How can an antibody grip a surface crowded with lysines and arginines, whose long, charged side chains are well solvated and leave only small nonpolar patches between them? That is the problem posed by this site on large ribosomal subunit protein eL33 from Candidatus Parvarchaeota.

Target sequence: MAKIVSYKRGRKTQKMNQAIASIEKVSNREEAGKYIGKRVEIAFSKTSIKGVVVKPHGNRGKVVIRFRRGLPGQAMNREIKLD

Starting antibody Fv: VH: QVQLQESGPGLVKPSETLSLTCTVSGGSSKSGYYIWGWIRQPPGKGLEWIGSIYYSGNTAYNPSLKSRVTISVDTSKNQFSLKMNSMTAADTAVYYCARAELTTDENNPDQYFWPIDYWGQGTLVTVSS VL: QSALTQPPSVSGAPGQRVAISCTGSSADDGDDFYIHWYQQLPRTAPKLLIYGSKNRPSGVPDRFSGSQSGTSASLVITGLQPEDEADYFCQSLDIFDRIAVFGTGTKVTVL

A model of the two together, with the target as the first chain:
């Protein structure tokens, strides 16, 4: 189980296709690293958006997720399906 | 600095299982998140990706080969392996192991790439009676 | 599912410019289409030449350059040298489905 905790904007792009996420029971960088390459999916009422974990974020178990498309504004704290 | 070396039998009988091991040496283990892969090249032909395994143990396989391929990793030996069942003459090829490292574009650090930055020398596997 | 098509061969005299195309079949809006290029000298393993369609790793001569537009990418060699005679392969990775595809390959002949 994972949830978006913040958006990550590209410094040179206006795309909101990255996010920082927390993963249930994941609290350090080593554990977060085990998720690199894991496919994710975030569902909305009519559609879903695929993503992939690309790297750990910080030392407290967060990860950066790159999504195939830009996220809508209502993605904060949304549940993310792993795998 | 990083070196990859394939090892295993050069001859496999039809219907048998190919088992190859890639040994990784050199380089820094401190940085980077790697994808380990297997690629093959029939003599005089092009490159075909077989499959990959991530640091996490997650795998991905070429859909045309998926039913008969297993890739695994043994981190204690710095090795990863390929098993391919039900070999036929069409599987005769040079088999490469490879490493891909997460990298970014300096001008667009929001883009993530996994180019293959190191290849093994390759090992010829012949499938023959 | 994307096939990557390359011309089977191109040729040029030393000092000339050659270009190798790599054409995919499709991409959605918002999909990343990025191409890595590998050089394979005779009887050797491939070597990374260009990544992310345009980025040159350290140690690769600046006569090699890459570009992309839509689902098509190009590798350009200027000032062609005899040692550039090799096979060149493009490669894509769909990071969301984790599927890698190599192009059909192009033999560069230096006349």

All structures here are computational predictions, and all outcomes come from scoring their interfaces, not from measurement. Binder residues are marked HC (heavy chain) or LC (light chain), and unmarked residues belong to the target. Numbering runs sequentially along each chain.

At the start, HC Tyr33 lies against the target's Ile36 and Pro56, while HC Asp110 and HC Tyr112 hydrogen-bond to Gln18. LC Phe96 covers a patch around Val52, and light-chain aspartates pair with Lys50, Arg66 and Arg68. Each variant is made from, and compared with, the best design so far, called the baseline.

What does HC Leu102→Gln do in CDR-H3?

Result: The score is essentially unchanged, and the baseline stays. The leucine only grazes Val54, whereas the glutamine hydrogen-bonds to its backbone. The new bond may merely repay the cost of taking an amide out of water.

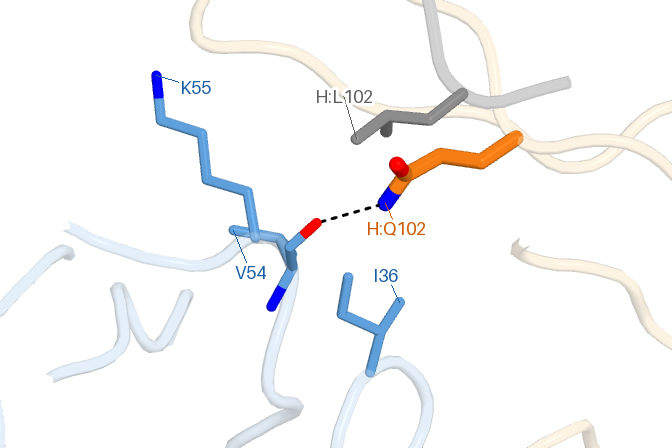
HC Leu102→Gln near Val54 and Lys55, with the old side chain gray, the new one orange and target residues blue. These views use one predicted model apiece and draw its polar contacts as dashes; some don't hold up in repeat predictions, and the text doesn't count them.

How does HC Tyr33→Ser/LC Asp94→Trp/LC Ile95→Phe fare?

Result: It ties with the baseline and is set aside. In CDR-L3, LC Phe95 extends the packing from Val52 to Val54 and Arg66. However, HC Ser33 gives up the tyrosine's packing on Ile36 and Pro56, and LC Trp94 forfeits the Arg68 salt bridge. Gains and losses plausibly cancel.

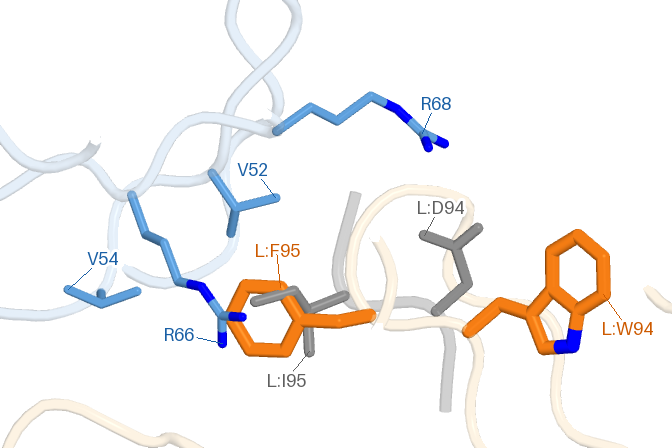
LC Asp94→Trp/LC Ile95→Phe beside target Val52, Val54, Arg66 and Arg68.

What follows from HC Gly32→Phe/HC Asp110→Asn?

Result: The pair is expected to enhance affinity and becomes the baseline. Where glycine makes no lasting contact, the new CDR-H1 ring rests against Arg29, Gly33, Ile36 and Pro56. In CDR-H3, HC Asn110 keeps the backbone bond to Gln18 and trades contacts with Gly10 and Arg11 for hydrogen bonds to Lys8 and the Arg9 backbone. Burial of nonpolar surface is an attractive explanation, but neither mutation is tested alone.

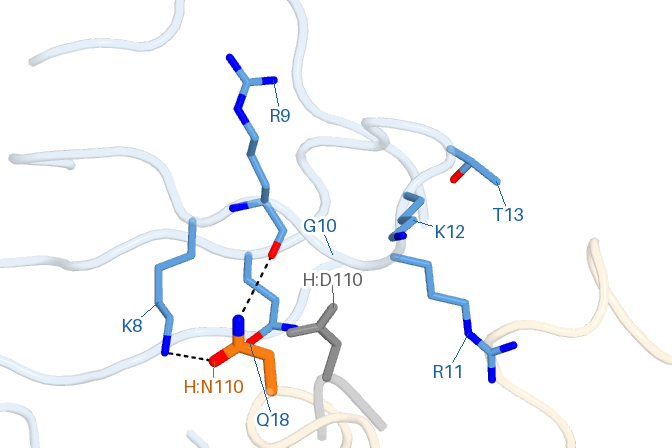
HC Asp110→Asn among target Lys8, Arg9, Gly10, Arg11 and Gln18.

How does HC Gln111→Glu/LC Asp32→Ser/LC Tyr34→Phe compare?

Result: The calculation has no clear preference, so the baseline stands. HC Glu111 gains a hydrogen bond to the Arg11 backbone and LC Phe34 meets Lys12, perhaps offsetting the Arg66 salt bridge lost with LC Asp32.

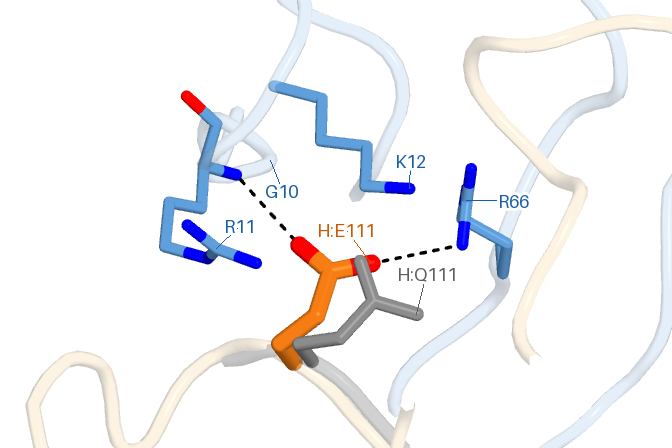
HC Gln111→Glu with target Gly10, Arg11, Lys12 and Arg66.

What is the effect of HC Asn108→Asp/HC Asn110→Ser?

Result: Predicted affinity holds level, and neither mutation is kept. HC Asp108 only brushes Arg11 and Lys12, forming no salt bridge. HC Ser110 loses the bonds to Lys8 and Arg9 but retains its backbone bond to Gln18, suggesting that the lost bonds contribute little.

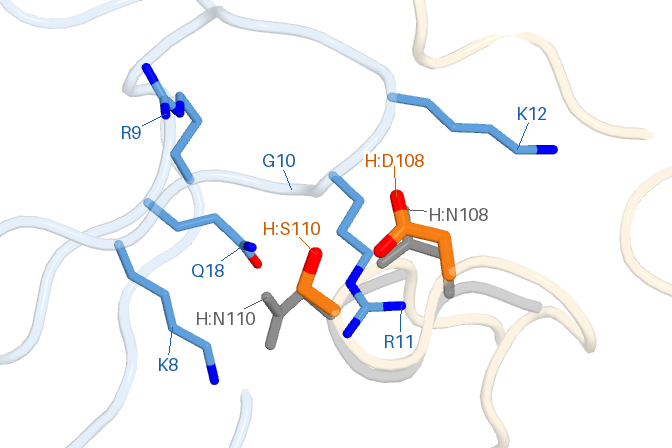
HC Asn108→Asp/HC Asn110→Ser near target Lys8, Arg9, Arg11 and Gln18.

What happens with LC Tyr34→Asn in CDR-L1?

Result: The variant scores about the same and is not adopted. Neither side chain holds a steady contact with the target, so there appears to be little to gain or lose.

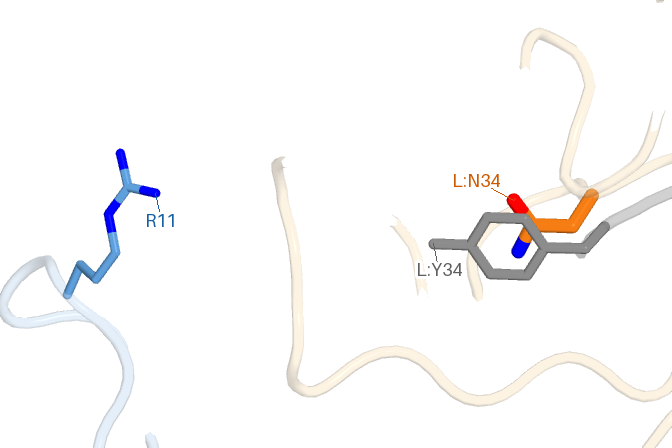
LC Tyr34→Asn with target Arg11.

Where does HC Tyr55→Arg/HC Gln111→Leu/LC Asp29→Gly rank?

Result: It is inferior by the score and is dropped. In CDR-H2, HC Tyr55 lies against the helix at Gly33, but the arginine finds no stable partner, and HC Phe32 slips off Arg29 and Pro56. The other two positions make little or no contact before or after. A flat ring probably suits this glycine surface better than a cation does, though the three effects are not separated.

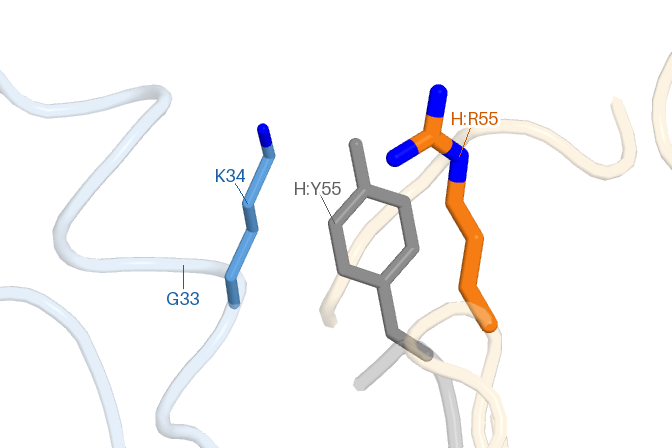
HC Tyr55→Arg beside target Gly33 and Lys34.

What does the calculation make of HC Phe32→Pro/HC Phe113→Tyr?

Result: It disfavors the pair, leaving the baseline in place. Proline still reaches Gly33 and Ile36 but not Arg29 or Pro56, and HC Tyr33 loses its hydrogen bond to Arg29. HC position 113 has no steady target contact either way, so the smaller footprint in CDR-H1 is the likelier cause.

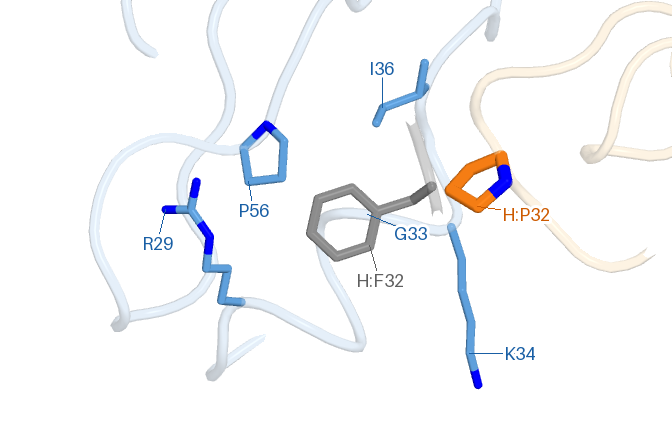
HC Phe32→Pro with target Arg29, Gly33, Ile36 and Pro56.

How does HC Ser56→Gly/HC Asn107→Glu/LC Ser53→Gly perform?

Result: This variant is superior by the score, and all three mutations carry forward. HC Ser56 presses on Lys34, whereas glycine only skims it and Gly33. HC Glu107 gains a bond to Arg11 through its own backbone, and LC position 53 remains out of contact. Removing a side chain may let CDR-H2 settle against the helix, but the credit cannot be assigned from this variant.

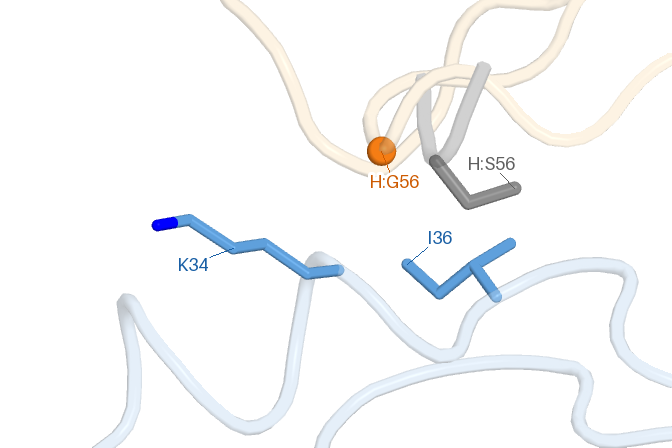
HC Ser56→Gly near target Lys34 and Ile36.

What comes of HC Gln111→Tyr/HC Tyr112→Phe/LC Phe96→Leu?

Result: The combination is expected to reduce affinity sharply and is discarded. HC Tyr111 exchanges a hydrogen bond to Arg66 for packing against Gly10, Arg11, Gln18 and Arg66. HC Phe112 loses the Gln18 hydrogen bond and the packing on Gln18 and Val54, although its backbone now bonds to Arg66. LC Leu96 keeps most of its patch but loses Arg66, a side chain well suited to lying against an aromatic ring. Any of these losses could outweigh the added packing.

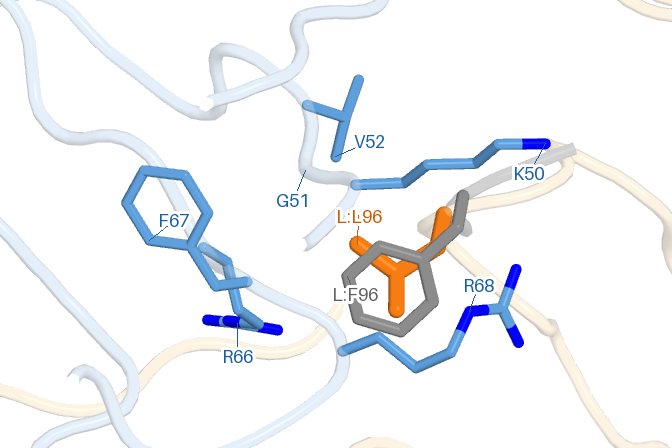
LC Phe96→Leu among target Gly51, Val52, Arg66, Phe67 and Arg68.

What does HC Pro109→Arg do in CDR-H3?

Result: The calculation favors it, making it the new baseline. The proline hardly reaches Arg11. The arginine brings a like charge close to that residue, but its backbone bonds to Gln18, while the HC Asn110 backbone lets go. HC Asn108 gains a main-chain bond with Arg11, and HC Asn110 settles against Thr13. Proline restricts the backbone and lacks an amide hydrogen, so the benefit may come from removing it more than from adding arginine.

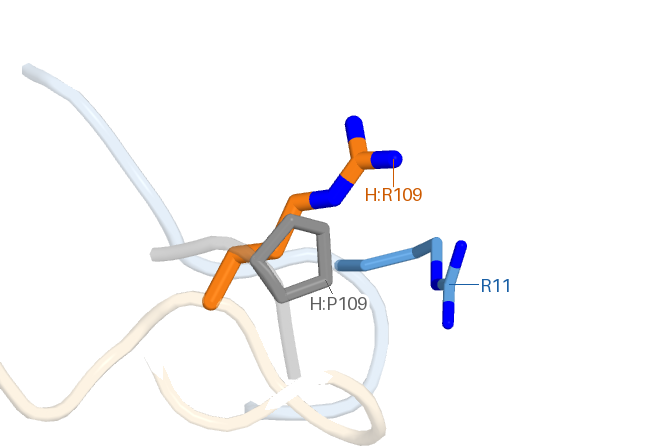
HC Pro109→Arg beside target Arg11.

How does HC Ser29→Ile/HC Ile35→Val/LC Ile95→Leu compare?

Result: No clear change in affinity is expected, and the baseline stays. Both heavy-chain positions lack steady target contacts, and LC Leu95 covers Val52 as isoleucine does. Nearby, LC Asp97 gains a salt bridge to Arg39 while LC Asp94 loses its bridge to Arg68.

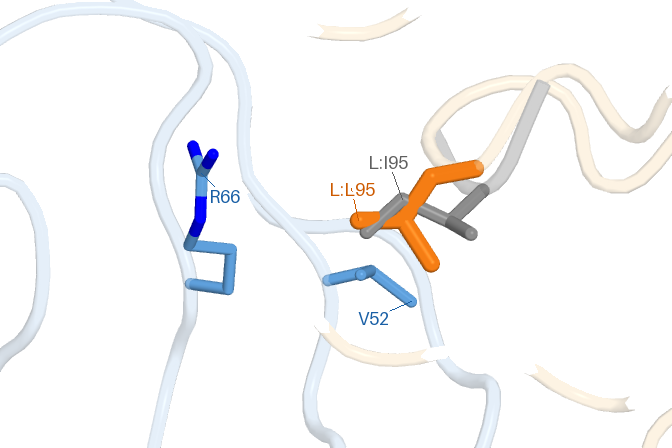
LC Ile95→Leu with target Val52 and Arg66.

What does HC Asn108→Asp/HC Asn110→Ser do now that HC Arg109 lies between them?

Result: Again the score is level, and the pair is left out. The main-chain bonds from HC Asn108 to Arg11 and from HC Arg109 to Gln18 disappear. HC Ser110 preserves the bonds to Asn17 and Arg66 and rests against Gln18, which may be enough to hold the loop.

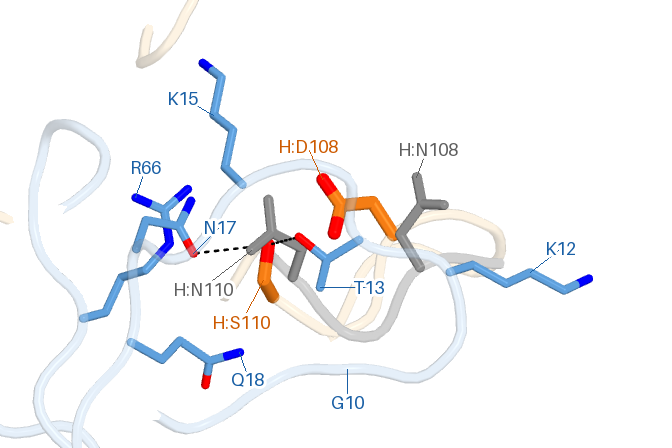
HC Asn108→Asp/HC Asn110→Ser near target Thr13, Asn17, Gln18 and Arg66.

How does HC Glu107→Trp/HC Tyr112→Phe/LC Asp97→Tyr fare?

Result: It is disfavored by the calculation and not kept. HC Phe112 retains the packing on Gln18, Val54 and Arg66 but, lacking a hydroxyl, loses the Gln18 hydrogen bond. The other two new rings make only glancing contacts, as the acids do. Both the missing hydroxyl and the loss of negative charge near a basic surface could contribute.

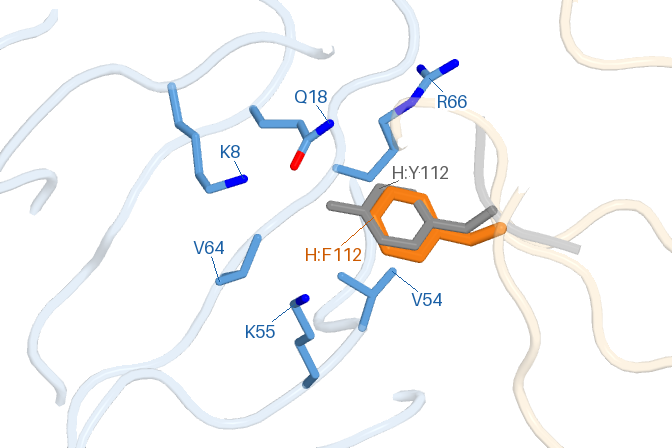
HC Tyr112→Phe among target Gln18, Val54, Lys55 and Arg66.

What is the effect of HC Thr104→Glu/HC Asn108→Asp?

Result: The pair is expected to reduce affinity, so the baseline holds. HC Glu104 forms a salt bridge with Lys55 where threonine has no steady contact. However, HC Asp108 loses the Arg11 bond, and in CDR-H2, HC Tyr55 releases Glu30 and HC Asn58 releases the Lys34 backbone. The new ion pair may come at the price of a poorer fit elsewhere.

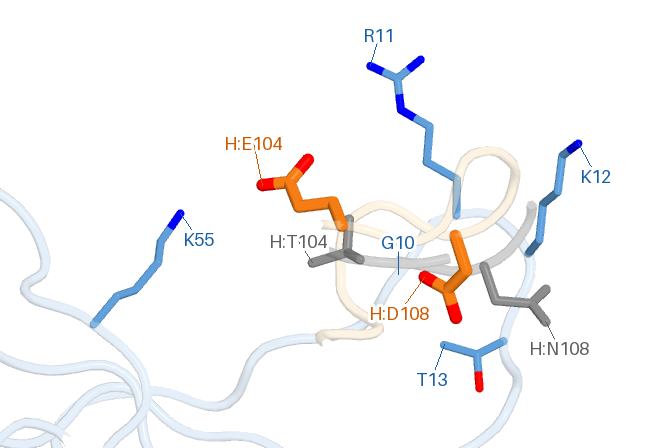
HC Thr104→Glu/HC Asn108→Asp with target Gly10, Arg11 and Lys55.

What happens with HC Gly56→Val in CDR-H2?

Result: It is far inferior by the score, and glycine stays. Valine turns a light touch on Lys34 into packing, but HC Tyr55 no longer lies against Glu30, HC Asn58 leaves Lys38, and HC Asn108 loses its Arg11 bond. The branched side chain seems to act as a wedge between loop and helix.

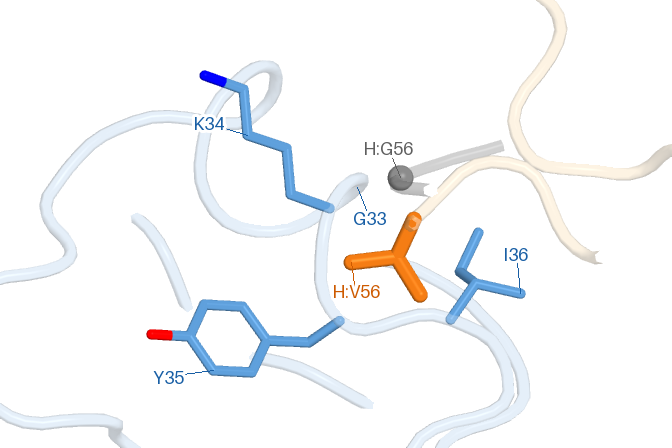
HC Gly56→Val beside target Gly33, Lys34, Tyr35 and Ile36.

How does HC Gly56→Ala compare with the baseline?

Result: The calculation disfavors it too, though less severely, and it is dropped. Alanine also presses on Lys34, while HC Tyr55 loses its hold on Glu30 and Gly33. Even a methyl group appears to displace the neighboring ring, consistent with the earlier gain when serine gives way to glycine.

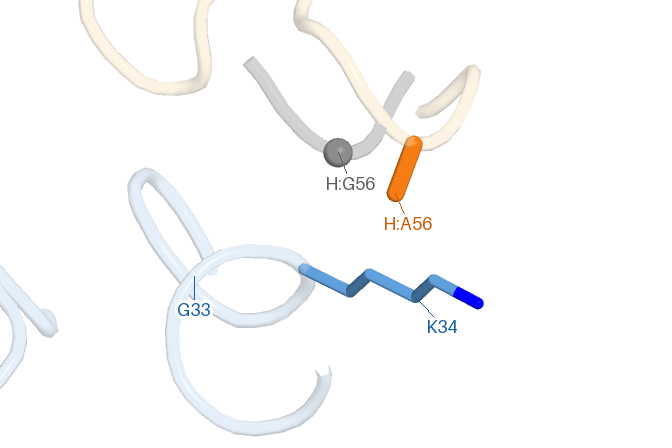
HC Gly56→Ala beside target Gly33 and Lys34.

What does HC Asn108→Asp do alone?

Result: Predicted affinity is about the same, and the baseline is retained. The aspartate loses the Arg11 bond and finds no other partner, and HC Arg109 loses its bond to Gln18. The contacts do not explain why this costs so little. The tie does suggest that the setback with HC Thr104→Glu/HC Asn108→Asp stems from the glutamate or from the combination.

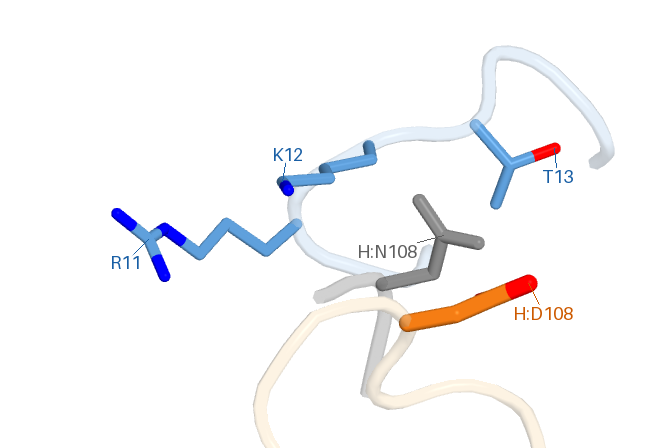
HC Asn108→Asp near target Arg11, Lys12 and Thr13.

The best design overall carries HC Gly32→Phe/HC Ser56→Gly/HC Asn107→Glu/HC Pro109→Arg/HC Asp110→Asn/LC Ser53→Gly. It is far superior to the start by the score, and its interface is predicted with confidence.

Final sequence: VH: QVQLQESGPGLVKPSETLSLTCTVSGGSSKSFYYIWGWIRQPPGKGLEWIGSIYYGGNTAYNPSLKSRVTISVDTSKNQFSLKMNSMTAADTAVYYCARAELTTDEENRNQYFWPIDYWGQGTLVTVSS VL: QSALTQPPSVSGAPGQRVAISCTGSSADDGDDFYIHWYQQLPRTAPKLLIYGGKNRPSGVPDRFSGSQSGTSASLVITGLQPEDEADYFCQSLDIFDRIAVFGTGTKVTVL

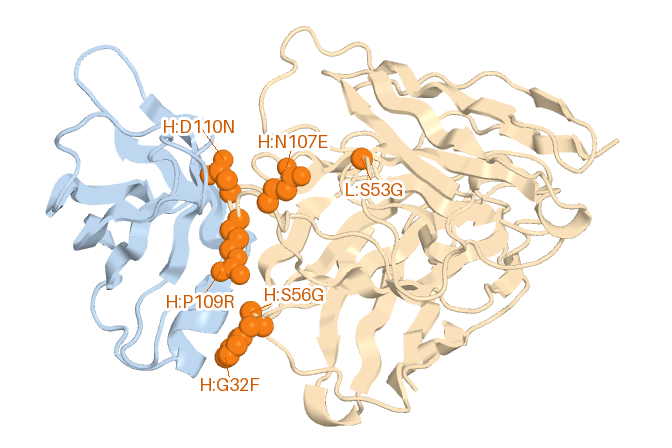
The final complex, with the target pale blue, the binder pale orange and side chains that differ from the start as orange spheres.

Along the target's helix, the predictions favor aromatic rings with room to settle: HC Phe32 across Arg29, Gly33, Ile36 and Pro56, and HC Tyr55 on Glu30 and Gly33, with glycine beside it at HC position 56. Around Gln18, they favor HC Tyr112 with its hydroxyl, a small polar residue such as asparagine or serine at HC position 110, and arginine over proline at HC position 109, probably for its backbone. On the neighboring strands, the favored design places LC Phe96 against Val52 and Arg66, with a nonpolar side chain at LC position 95 and aspartates paired with Lys15, Arg66 and Arg68. The preferences at HC positions 56 and 109 rest on single mutations, while the others are inferred from combinations and contacts.

The calculations argue against adding a side chain at HC position 56, replacing the well-seated aromatic residues, or choosing mutations by charge alone. Basic as this surface is, an added acid or salt bridge does not reliably improve predicted affinity, and the fit of the loops appears to matter more.